# Shaping an antibody Fv against a DUF3515 family protein

Target, a DUF3515 family protein from Micrococcales (possibly a single domain): MSLAACGGSPSRVKVTTAKYAGLPACARAAAHWPSTVSNQTSRKTSVKSPTVKAWGDPPIIARCGVTAPGPNPNCITVNGVDWVVNPLSDGNEMVTFGRSPAIEVLAPKKYSAELLPAFTAAAKAIPQGPHHCT

Starting antibody Fv: VH: QVQLQQSGAELSKPGASVKMSCKASGYSNIVSLFHWIKQRPGQGLEWIGYIFPLLLYKEYNQNFKDKATLTADKSSSTAYMELSSLTSEDSAVYYCARKRRAIFYWGQGTTLTVSS VL: DIQLTQSPSSLAVSAGDNVTMSCKSSQSLVYSRDGRYNLAWYQQKPGQSPKLLIYWGSTRASGVPDRFTGSGSGTDFTLTISRVQVEDLAIYYCHQVRGLSTFGGGTKLEIK

A model of the two together, with the target as the first chain:
């Protein structure tokens, strides 16, 4: 067995639960987390909450329970779910728009295929409010 | 305000490919959807698809998925459309547009002529 | 996909007439707020890019004369032009932006 496989440091993704993770809407959303995202399989995180899930290496991280974002021109609709997308130095932040509480997805820049569509069911478990991407 | 500058007119032969561009200016760090629309002479507006450059997320009109390829360069705020296997039916004005608040803001159009 | 059907395909009127054209959607275009719909109307004069007239179903864009009126709800939308003027010669398109974008087939307005 290679030392890389045995010496793979803790594969747990360091993460915290979101402020509103305790709301019932997040339990419903978490029941719909996808098994794969961008052809990546799930991996363990540093918390035991079902409202946080991670995939791949480097990891894609989803959290339910963040504050919904305000209006933003970088707003995109994917399968009837609106997302505000913000670039970060090491990836992208995608947060559902018009649903409260919101789902946050953090993804390294290399992931684009099969990313946001994978979260449609989880996002739709949180009711749509009056505001949409425009 | 975002302004869109499209590449110049193209004259092409049947069977060839052509790549046209749409450059956004006025918002250095704002990236939104680039839509592409076809209009043949005397015909209506036909939506081709869009690309979201930040995620390279694309959607196509089913009728164009084998004709058009959408790409983008985030660093230059430029979207591209390549049309393949050209026929006379591809002769049209091609618009790019950016969507903002349910409104399209249109480029000036690129005229493609495919001559036999 | 959401289909938009415009009618009539063309009409010819005299200056000063009132005209009405229709756009019907295969699916509801309700924006989640009352009174707003994901439907716009564009005017395209010969040789020009389309120009926005109406958005949200009934909100007039800046600089558009008040003789242009958008109305309707749900799946049925209407553009009305009162006291048609010669410069209104154009093709009028409805446009929906809920999900994948689609355009109606257009209504050509001619002045006799």
């Amino acid at each position: 067995m290679s030392l890389a496989a045995c010496g793979g440091s803790p594969s747990r993704v360091k993460v915290t639960t979101a402020k509103y993770a305790g709301l019932p809407a997040c339990a419903r959303a978490a029941a719909h987390w996808p098994s794969t995202v961008s052809n990546q399989t799930s991996r363990k995180t540093s918390v035991k909450s079902p409202t946080v899930k991670a995939w791949g290496d480097p990891p894609i991280i989803a959290r339910c329970g963040v504050t919904a974002p305000g209006p933003n021109p970088n707003c995109i609709t994917v399968n009837g779910v609106d997302w505000v997308v913000n670039p970060l130095s090491d990836g992208n932040e995608m947060v559902t728009f018009g649903r409260s509480p919101a789902i946050e997805v953090l993804a390294p820049k290399k992931y684009s295929a099969e990313l946001l569509p994978a979260f449609t069911a989880a996002a739709k478990a949180i009711p749509q409010g009056p505001h949409h991407c425009t | 305000q975002v302004q869109l500058q499209q590449s110049g007119a193209e004259l092409s032969k049947p069977g060839a490919s052509v790549k046209m561009s749409c450059k956004a200016s006025g918002y250095s760090n704002i990236v939104s959807l680039f839509h592409w629309i076809k209009q043949r002479p005397g015909q209506g507006l036909e939506w081709i698809g869009y690309i979201f450059p930040l995620l390279l997320y694309k959607e196509y009109n089913q009728n164009f998925k084998d004709k058009a390829t959408l790409t983008a360069d985030k660093s230059s705020s430029t979207a591209y459309m390549e049309l393949s296997s050209l026929t006379s039916e591809d002769s049209a004005v091609y618009y790019c547009a950016r969507k903002r608040r349910a409104i399209f803001y249109w480029g000036q159009g690129t005229t493609l002529t495919v001559s036999s | 996909d959401i289909q938009l059907t415009q009618s009539p395909s063309s009409l010819a009127v005299s200056a000063g007439d009132n005209v009405t054209m229709s756009c019907k959607s295969s699916q509801s275009l309700v924006y989640s707020r009352d009174g707003r719909y994901n439907l716009a109307w564009y005017q395209q004069k010969p040789g020009q890019s389309p120009k926005l007239l109406i958005y949200w179903g009934s909100t007039r864009a800046s600089g558009v004369p008040d003789r242009f009126t958008g109305s309707g709800s749900g799946t049925d939308f209407t553009l009305t032009i009162s006291r048609v003027q010669v410069e209104d010669l154009a093709i009028y398109y409805c446009h929906q932006v809920r999900g994948l974008s689609t355009f109606g087939g257009g209504t050509k307005l001619e002045i006799k």

The site spans the target's strand residues Cys75 to Val78, Val85, Pro87, Asn92 and Met94, helical Leu116, and loop residues Pro73, Asn74, Ser112, Pro130 to His132 and Thr134.

Antibody residues carry H: (heavy chain) or L: (light chain), and target residues have no prefix. Numbering is sequential along each chain. Every structure and effect here comes from structure prediction, and binding has not been measured. Each design mutates the reference, meaning the best design so far. The first reference is the starting Fv, which has no reliable placement on the target.

## 1. H:A102G

Problem: What does removing the methyl group of H:Ala102 in CDR-H3 do?

Solution: The mutation is predicted to be tolerated, and the reference stays. H:Gly102 only grazes Thr134, apparently too little to matter.

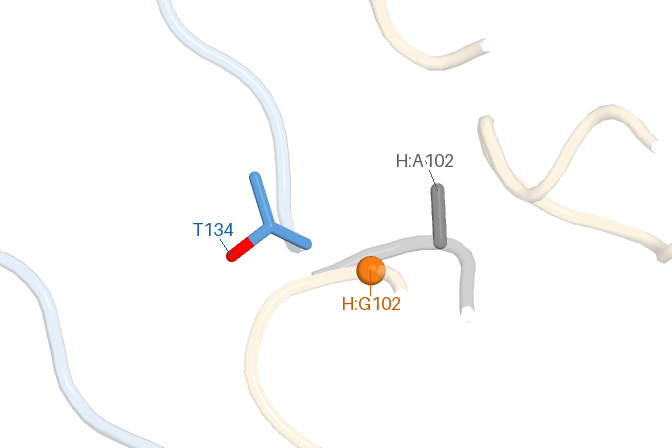
H:A102G beside Thr134, with the old side chain gray, the new one orange and target residues blue. Throughout, dashed lines are the polar contacts of just the one model drawn; the description keeps to bonds found in a majority of the models.

## 2. H:Y57I

Problem: How does branched isoleucine compare with aromatic H:Tyr57 in CDR-H2?

Solution: Predicted affinity is essentially unchanged, so tyrosine is kept. H:Ile57 rests against Val78, a reasonable hydrophobic pairing that brings no clear gain.

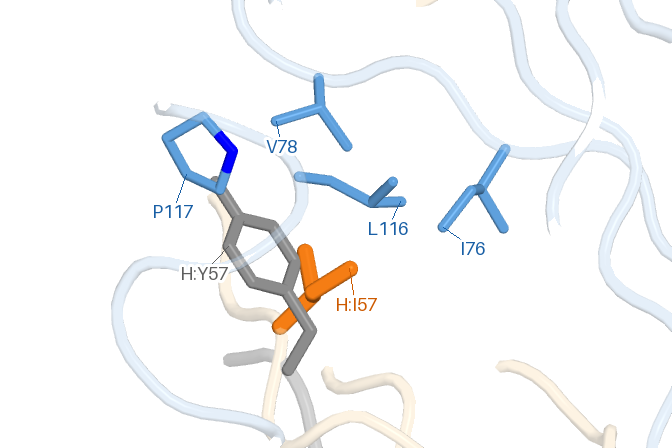
H:Y57I with target residues Ile76, Val78, Leu116 and Pro117.

## 3. H:R101Y

Problem: What happens when tyrosine replaces positively charged H:Arg101 in CDR-H3?

Solution: Predicted affinity decreases. Neither version docks convincingly, so contacts cannot explain the difference.

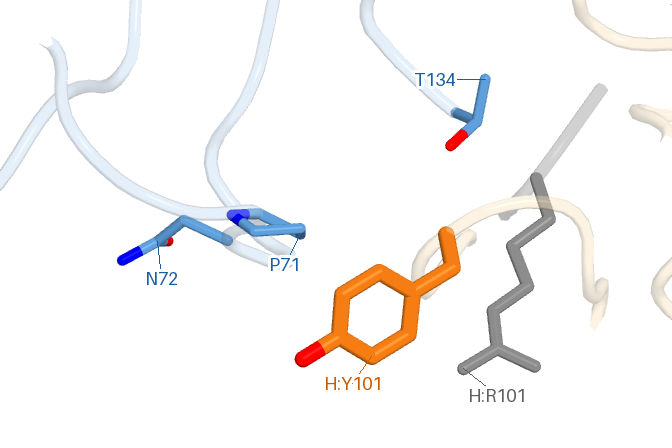
H:R101Y with target residues Pro71, Asn72 and Thr134.

## 4. H:L54E

Problem: How does CDR-H2 respond to glutamate in place of H:Leu54?

Solution: The mutation is predicted to be damaging. Placement is uncertain before and after, so a preference for a nonpolar side chain here is only an inference.

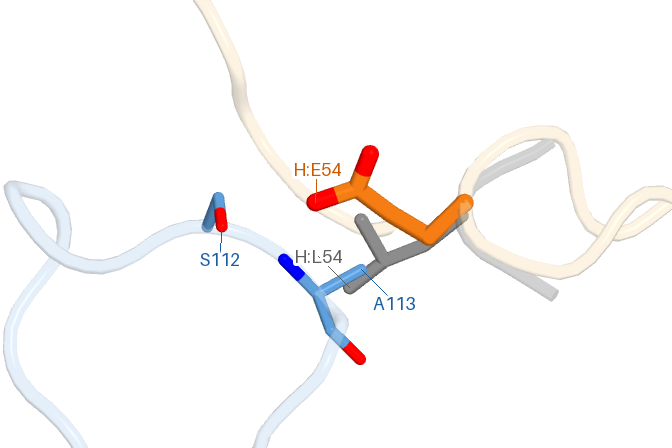
H:L54E near Ser112 and Ala113, with the old binder overlaid on the new pose.

## 5. H:L55H

Problem: What if the neighboring H:Leu55 becomes histidine?

Solution: This is predicted to diminish binding. A polar ring may serve less well than leucine, though there is no dependable pose to confirm it.

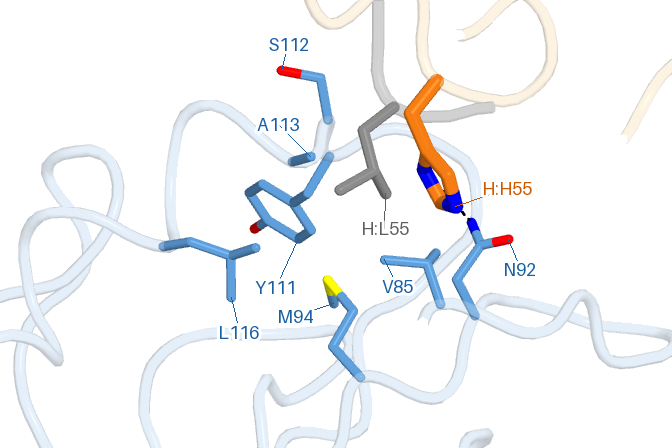
H:L55H amid target residues including Val85, Asn92, Met94 and Leu116.

## 6. L:R33S

Problem: What follows from shortening L:Arg33 in CDR-L1 to neutral serine?

Solution: Predicted affinity decreases. With the binding mode still unresolved, the loss cannot be traced to a contact.

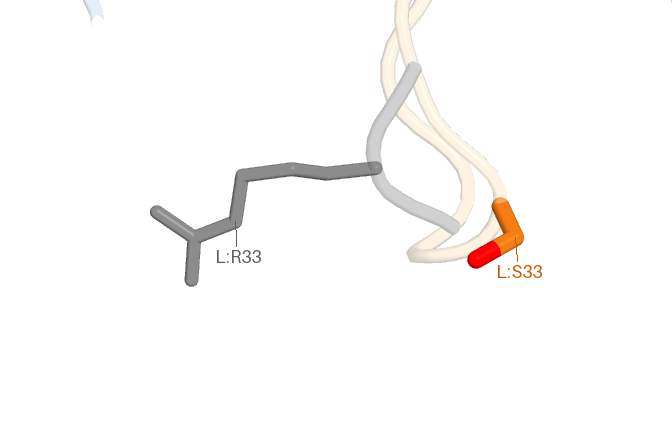
L:R33S, with the old binder overlaid on the new pose and no target residue close enough to draw.

## 7. L:N38I

Problem: How does hydrophobic isoleucine fare in place of polar L:Asn38 in CDR-L1?

Solution: Predicted affinity increases sharply, and this design becomes the reference. The previously unsettled Fv now has a defined pose, yet L:Ile38 merely brushes Thr134. So light a contact suggests an indirect effect, perhaps through the packing of nearby antibody loops.

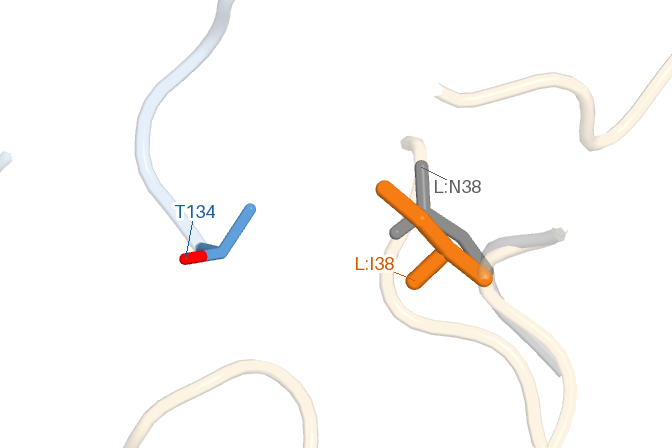
L:N38I near Thr134, with the old binder overlaid on the new pose.

## 8. H:K99F

Problem: What comes of exchanging H:Lys99 in CDR-H3 for phenylalanine?

Solution: The exchange is predicted to be severely damaging. Lysine lies against Thr134, whereas the mutant has no reliable placement. Thr134 ends the modelled chain, and a flexible, positive side chain plausibly suits that polar terminus better than a rigid ring.

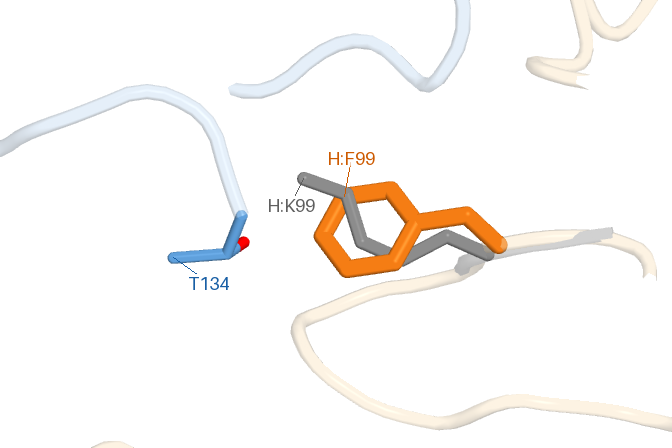
H:K99F near Thr134, with the variant overlaid on the earlier design's pose.

## 9. L:D34E

Problem: Does it matter if L:Asp34 in CDR-L1 lengthens to glutamate?

Solution: The mutation is predicted to be advantageous and joins L:N38I in the reference. The charge is the same and neither residue touches the target consistently, so contacts leave the gain unexplained.

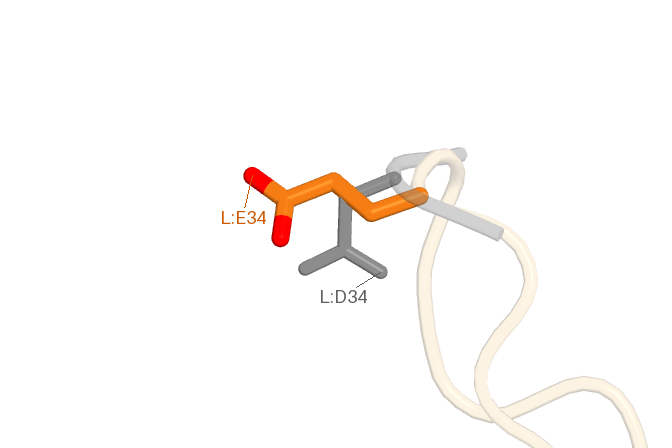
L:D34E, with no target residue close enough to draw.

## 10. H:R101N

Problem: What is the effect of shorter, neutral asparagine at H:Arg101?

Solution: It is predicted to be tolerated, and the reference keeps arginine. A faint touch on Thr134 becomes a hydrogen bond between backbones, while H:Phe52 loses its packing with Asn74. These changes may offset each other.

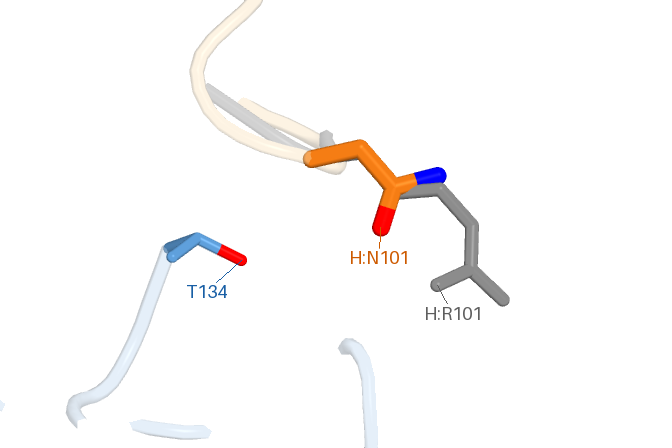
H:R101N beside target residue Thr134.

## 11. H:F52L

Problem: How does leucine compare with H:Phe52 in CDR-H2?

Solution: Predicted affinity decreases steeply. Phenylalanine covers Asn74, Ile76 and Val85, but leucine reaches only Ile76. H:Leu54 and H:Leu55 also lose Val85, and new packing of H:Val31 against Val85 and Pro87 does not compensate. The broad ring probably seats the whole loop.

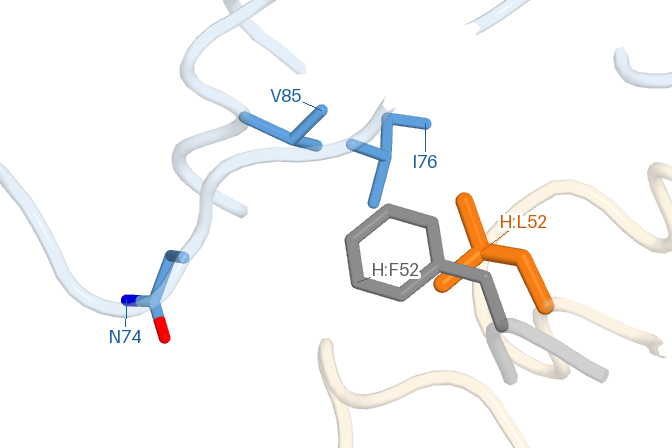
H:F52L with target residues Asn74, Ile76 and Val85.

## 12. L:W56D

Problem: What happens when L:Trp56 in CDR-L2 becomes aspartate?

Solution: This is predicted to diminish binding greatly. Tryptophan leans on Thr134, and with aspartate the pose becomes uncertain. A small acid offers little packing surface and may also repel the target's terminal carboxylate.

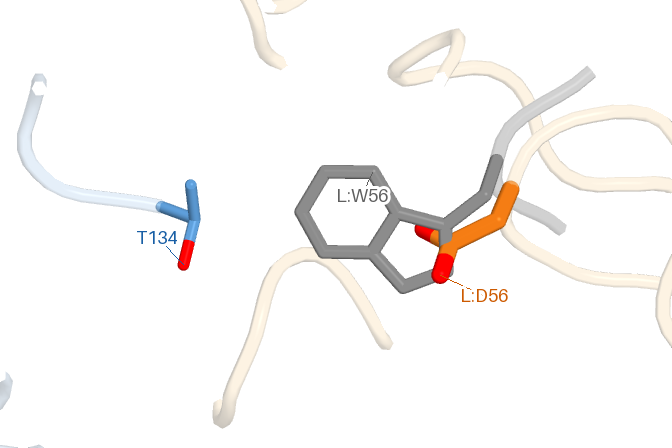
L:W56D beside target residue Thr134.

## 13. H:R101K

Problem: How does lysine, also positive, perform in place of H:Arg101?

Solution: Predicted affinity decreases. Both residues just skim Thr134, and H:Leu55 even gains a main-chain hydrogen bond with Ala113. The contacts do not explain the loss, but charge alone seems insufficient here.

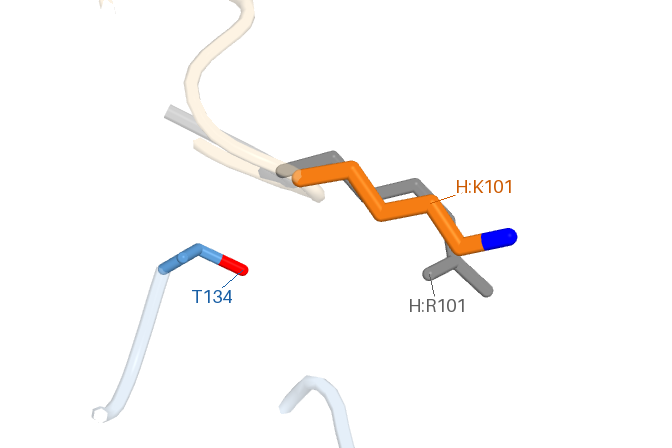
H:R101K beside target residue Thr134.

## 14. H:R100F

Problem: What does phenylalanine do in place of H:Arg100 in CDR-H3?

Solution: The mutation is predicted to be damaging. Arginine lightly touches Pro73 and Thr134, while phenylalanine sits more firmly on Pro73 alone. Losing positive charge near the terminus may outweigh the added packing.

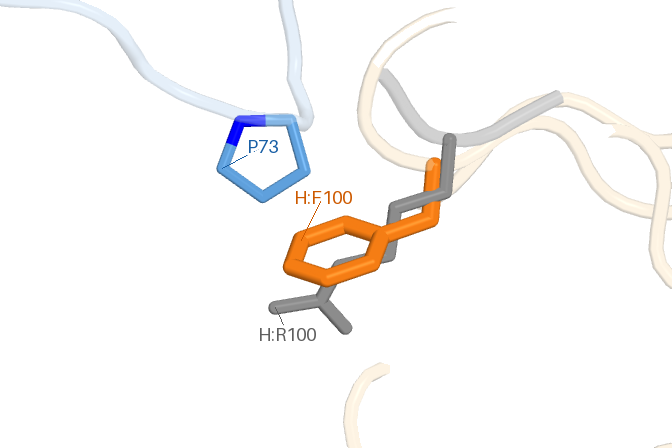
H:R100F beside target residue Pro73.

## 15. H:V31Y

Problem: What if H:Val31 in CDR-H1 grows into tyrosine?

Solution: Predicted affinity holds about level, and valine stays. The hydrogen bond from its backbone to Asn74 gives way to a glancing contact, and H:Tyr50 loses its bond to the Thr77 backbone. Neither bond appears essential.

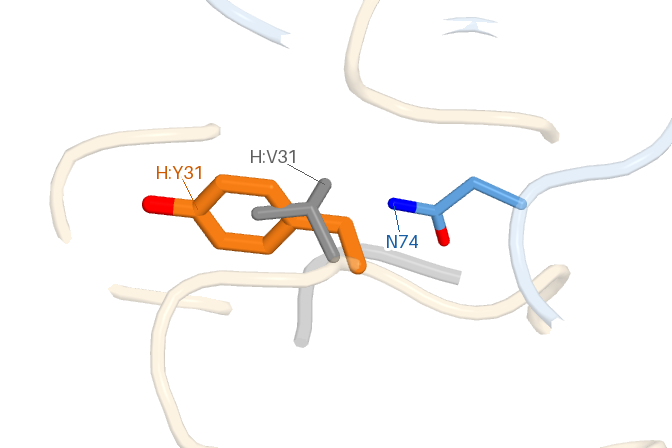
H:V31Y beside target residue Asn74.

## 16. H:L33Q

Problem: How does polar glutamine fare in place of H:Leu33 in CDR-H1?

Solution: It is predicted to boost binding, and the design becomes the reference. Leucine's packing against Ile76 is traded for a hydrogen bond to the Cys75 backbone. H:Ser32 gains a bond to the Pro73 backbone, while H:Tyr50 loses its bond to Thr77. The amide probably satisfies an exposed main-chain group on the strand, which leucine cannot do.

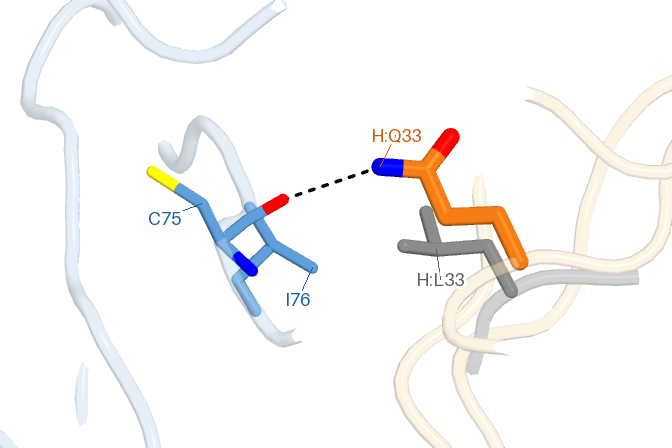
H:L33Q with target residues Cys75 and Ile76.

## 17. H:R101G

Problem: What results from removing the H:Arg101 side chain altogether?

Solution: Predicted affinity decreases sharply. In the current reference, arginine pairs its backbone with that of Thr134, which glycine hardly touches. H:Phe52 and H:Leu54 also lose Asn74, and H:Leu55 loses Asn92. Glycine's flexibility may loosen CDR-H3 and shift the wider interface.

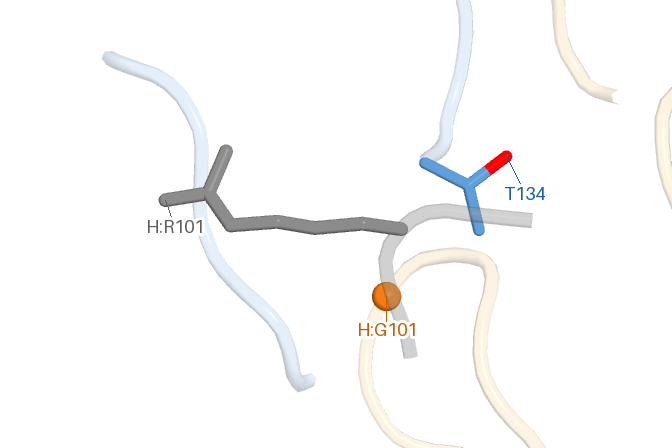
H:R101G beside target residue Thr134.

## The resulting Fv

Design 16 is the best overall, combining L:N38I, L:D34E and H:L33Q. Its predicted affinity is far above that of the starting Fv, and its interface is modelled with confidence.

Its sequence: VH: QVQLQQSGAELSKPGASVKMSCKASGYSNIVSQFHWIKQRPGQGLEWIGYIFPLLLYKEYNQNFKDKATLTADKSSSTAYMELSSLTSEDSAVYYCARKRRAIFYWGQGTTLTVSS VL: DIQLTQSPSSLAVSAGDNVTMSCKSSQSLVYSREGRYILAWYQQKPGQSPKLLIYWGSTRASGVPDRFTGSGSGTDFTLTISRVQVEDLAIYYCHQVRGLSTFGGGTKLEIK

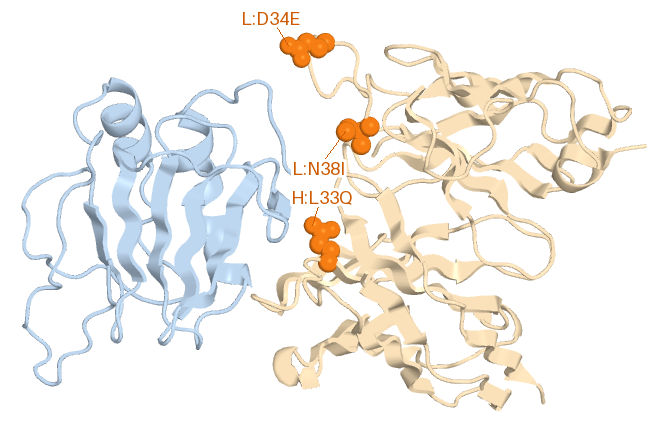
The whole complex, with the target pale blue, the Fv pale orange and the side chains of L:N38I, L:D34E and H:L33Q as orange spheres.

## What this target wants

On the target's strands, the predictions favor hydrophobic cover from CDR-H2. Aromatic H:Phe52 spans Asn74, Ile76 and Val85. H:Leu54 meets Asn74, Val85 and Pro87, while H:Leu55 reaches Val85, Asn92, Met94 and Leu116. H:Tyr57 covers Ile76 and Val78, though isoleucine is tolerated there in the starting Fv.

Beside that patch, they favor polar side chains that bond to the target's backbone: H:Ser32 to Pro73 and H:Gln33 to Cys75, with H:Ile30 resting on Pro73.

At the target's tail, the backbones of H:Arg101 and H:Ala102 bond to Thr134. L:Tyr31 lies against His132 and Thr134, and L:Arg98 against His132. Arginine or asparagine is preferred at H:101, along with positive H:Lys99 and H:Arg100 and bulky L:Trp56. L:Ile38 and L:Glu34 are favored despite little or no direct contact.

The predictions argue against shrinking H:Phe52, making H:Leu54, H:Leu55 or L:Trp56 polar, putting phenylalanine at H:99 or H:100, and shortening L:Arg33 to serine. At H:101 they disfavor tyrosine, lysine and especially glycine.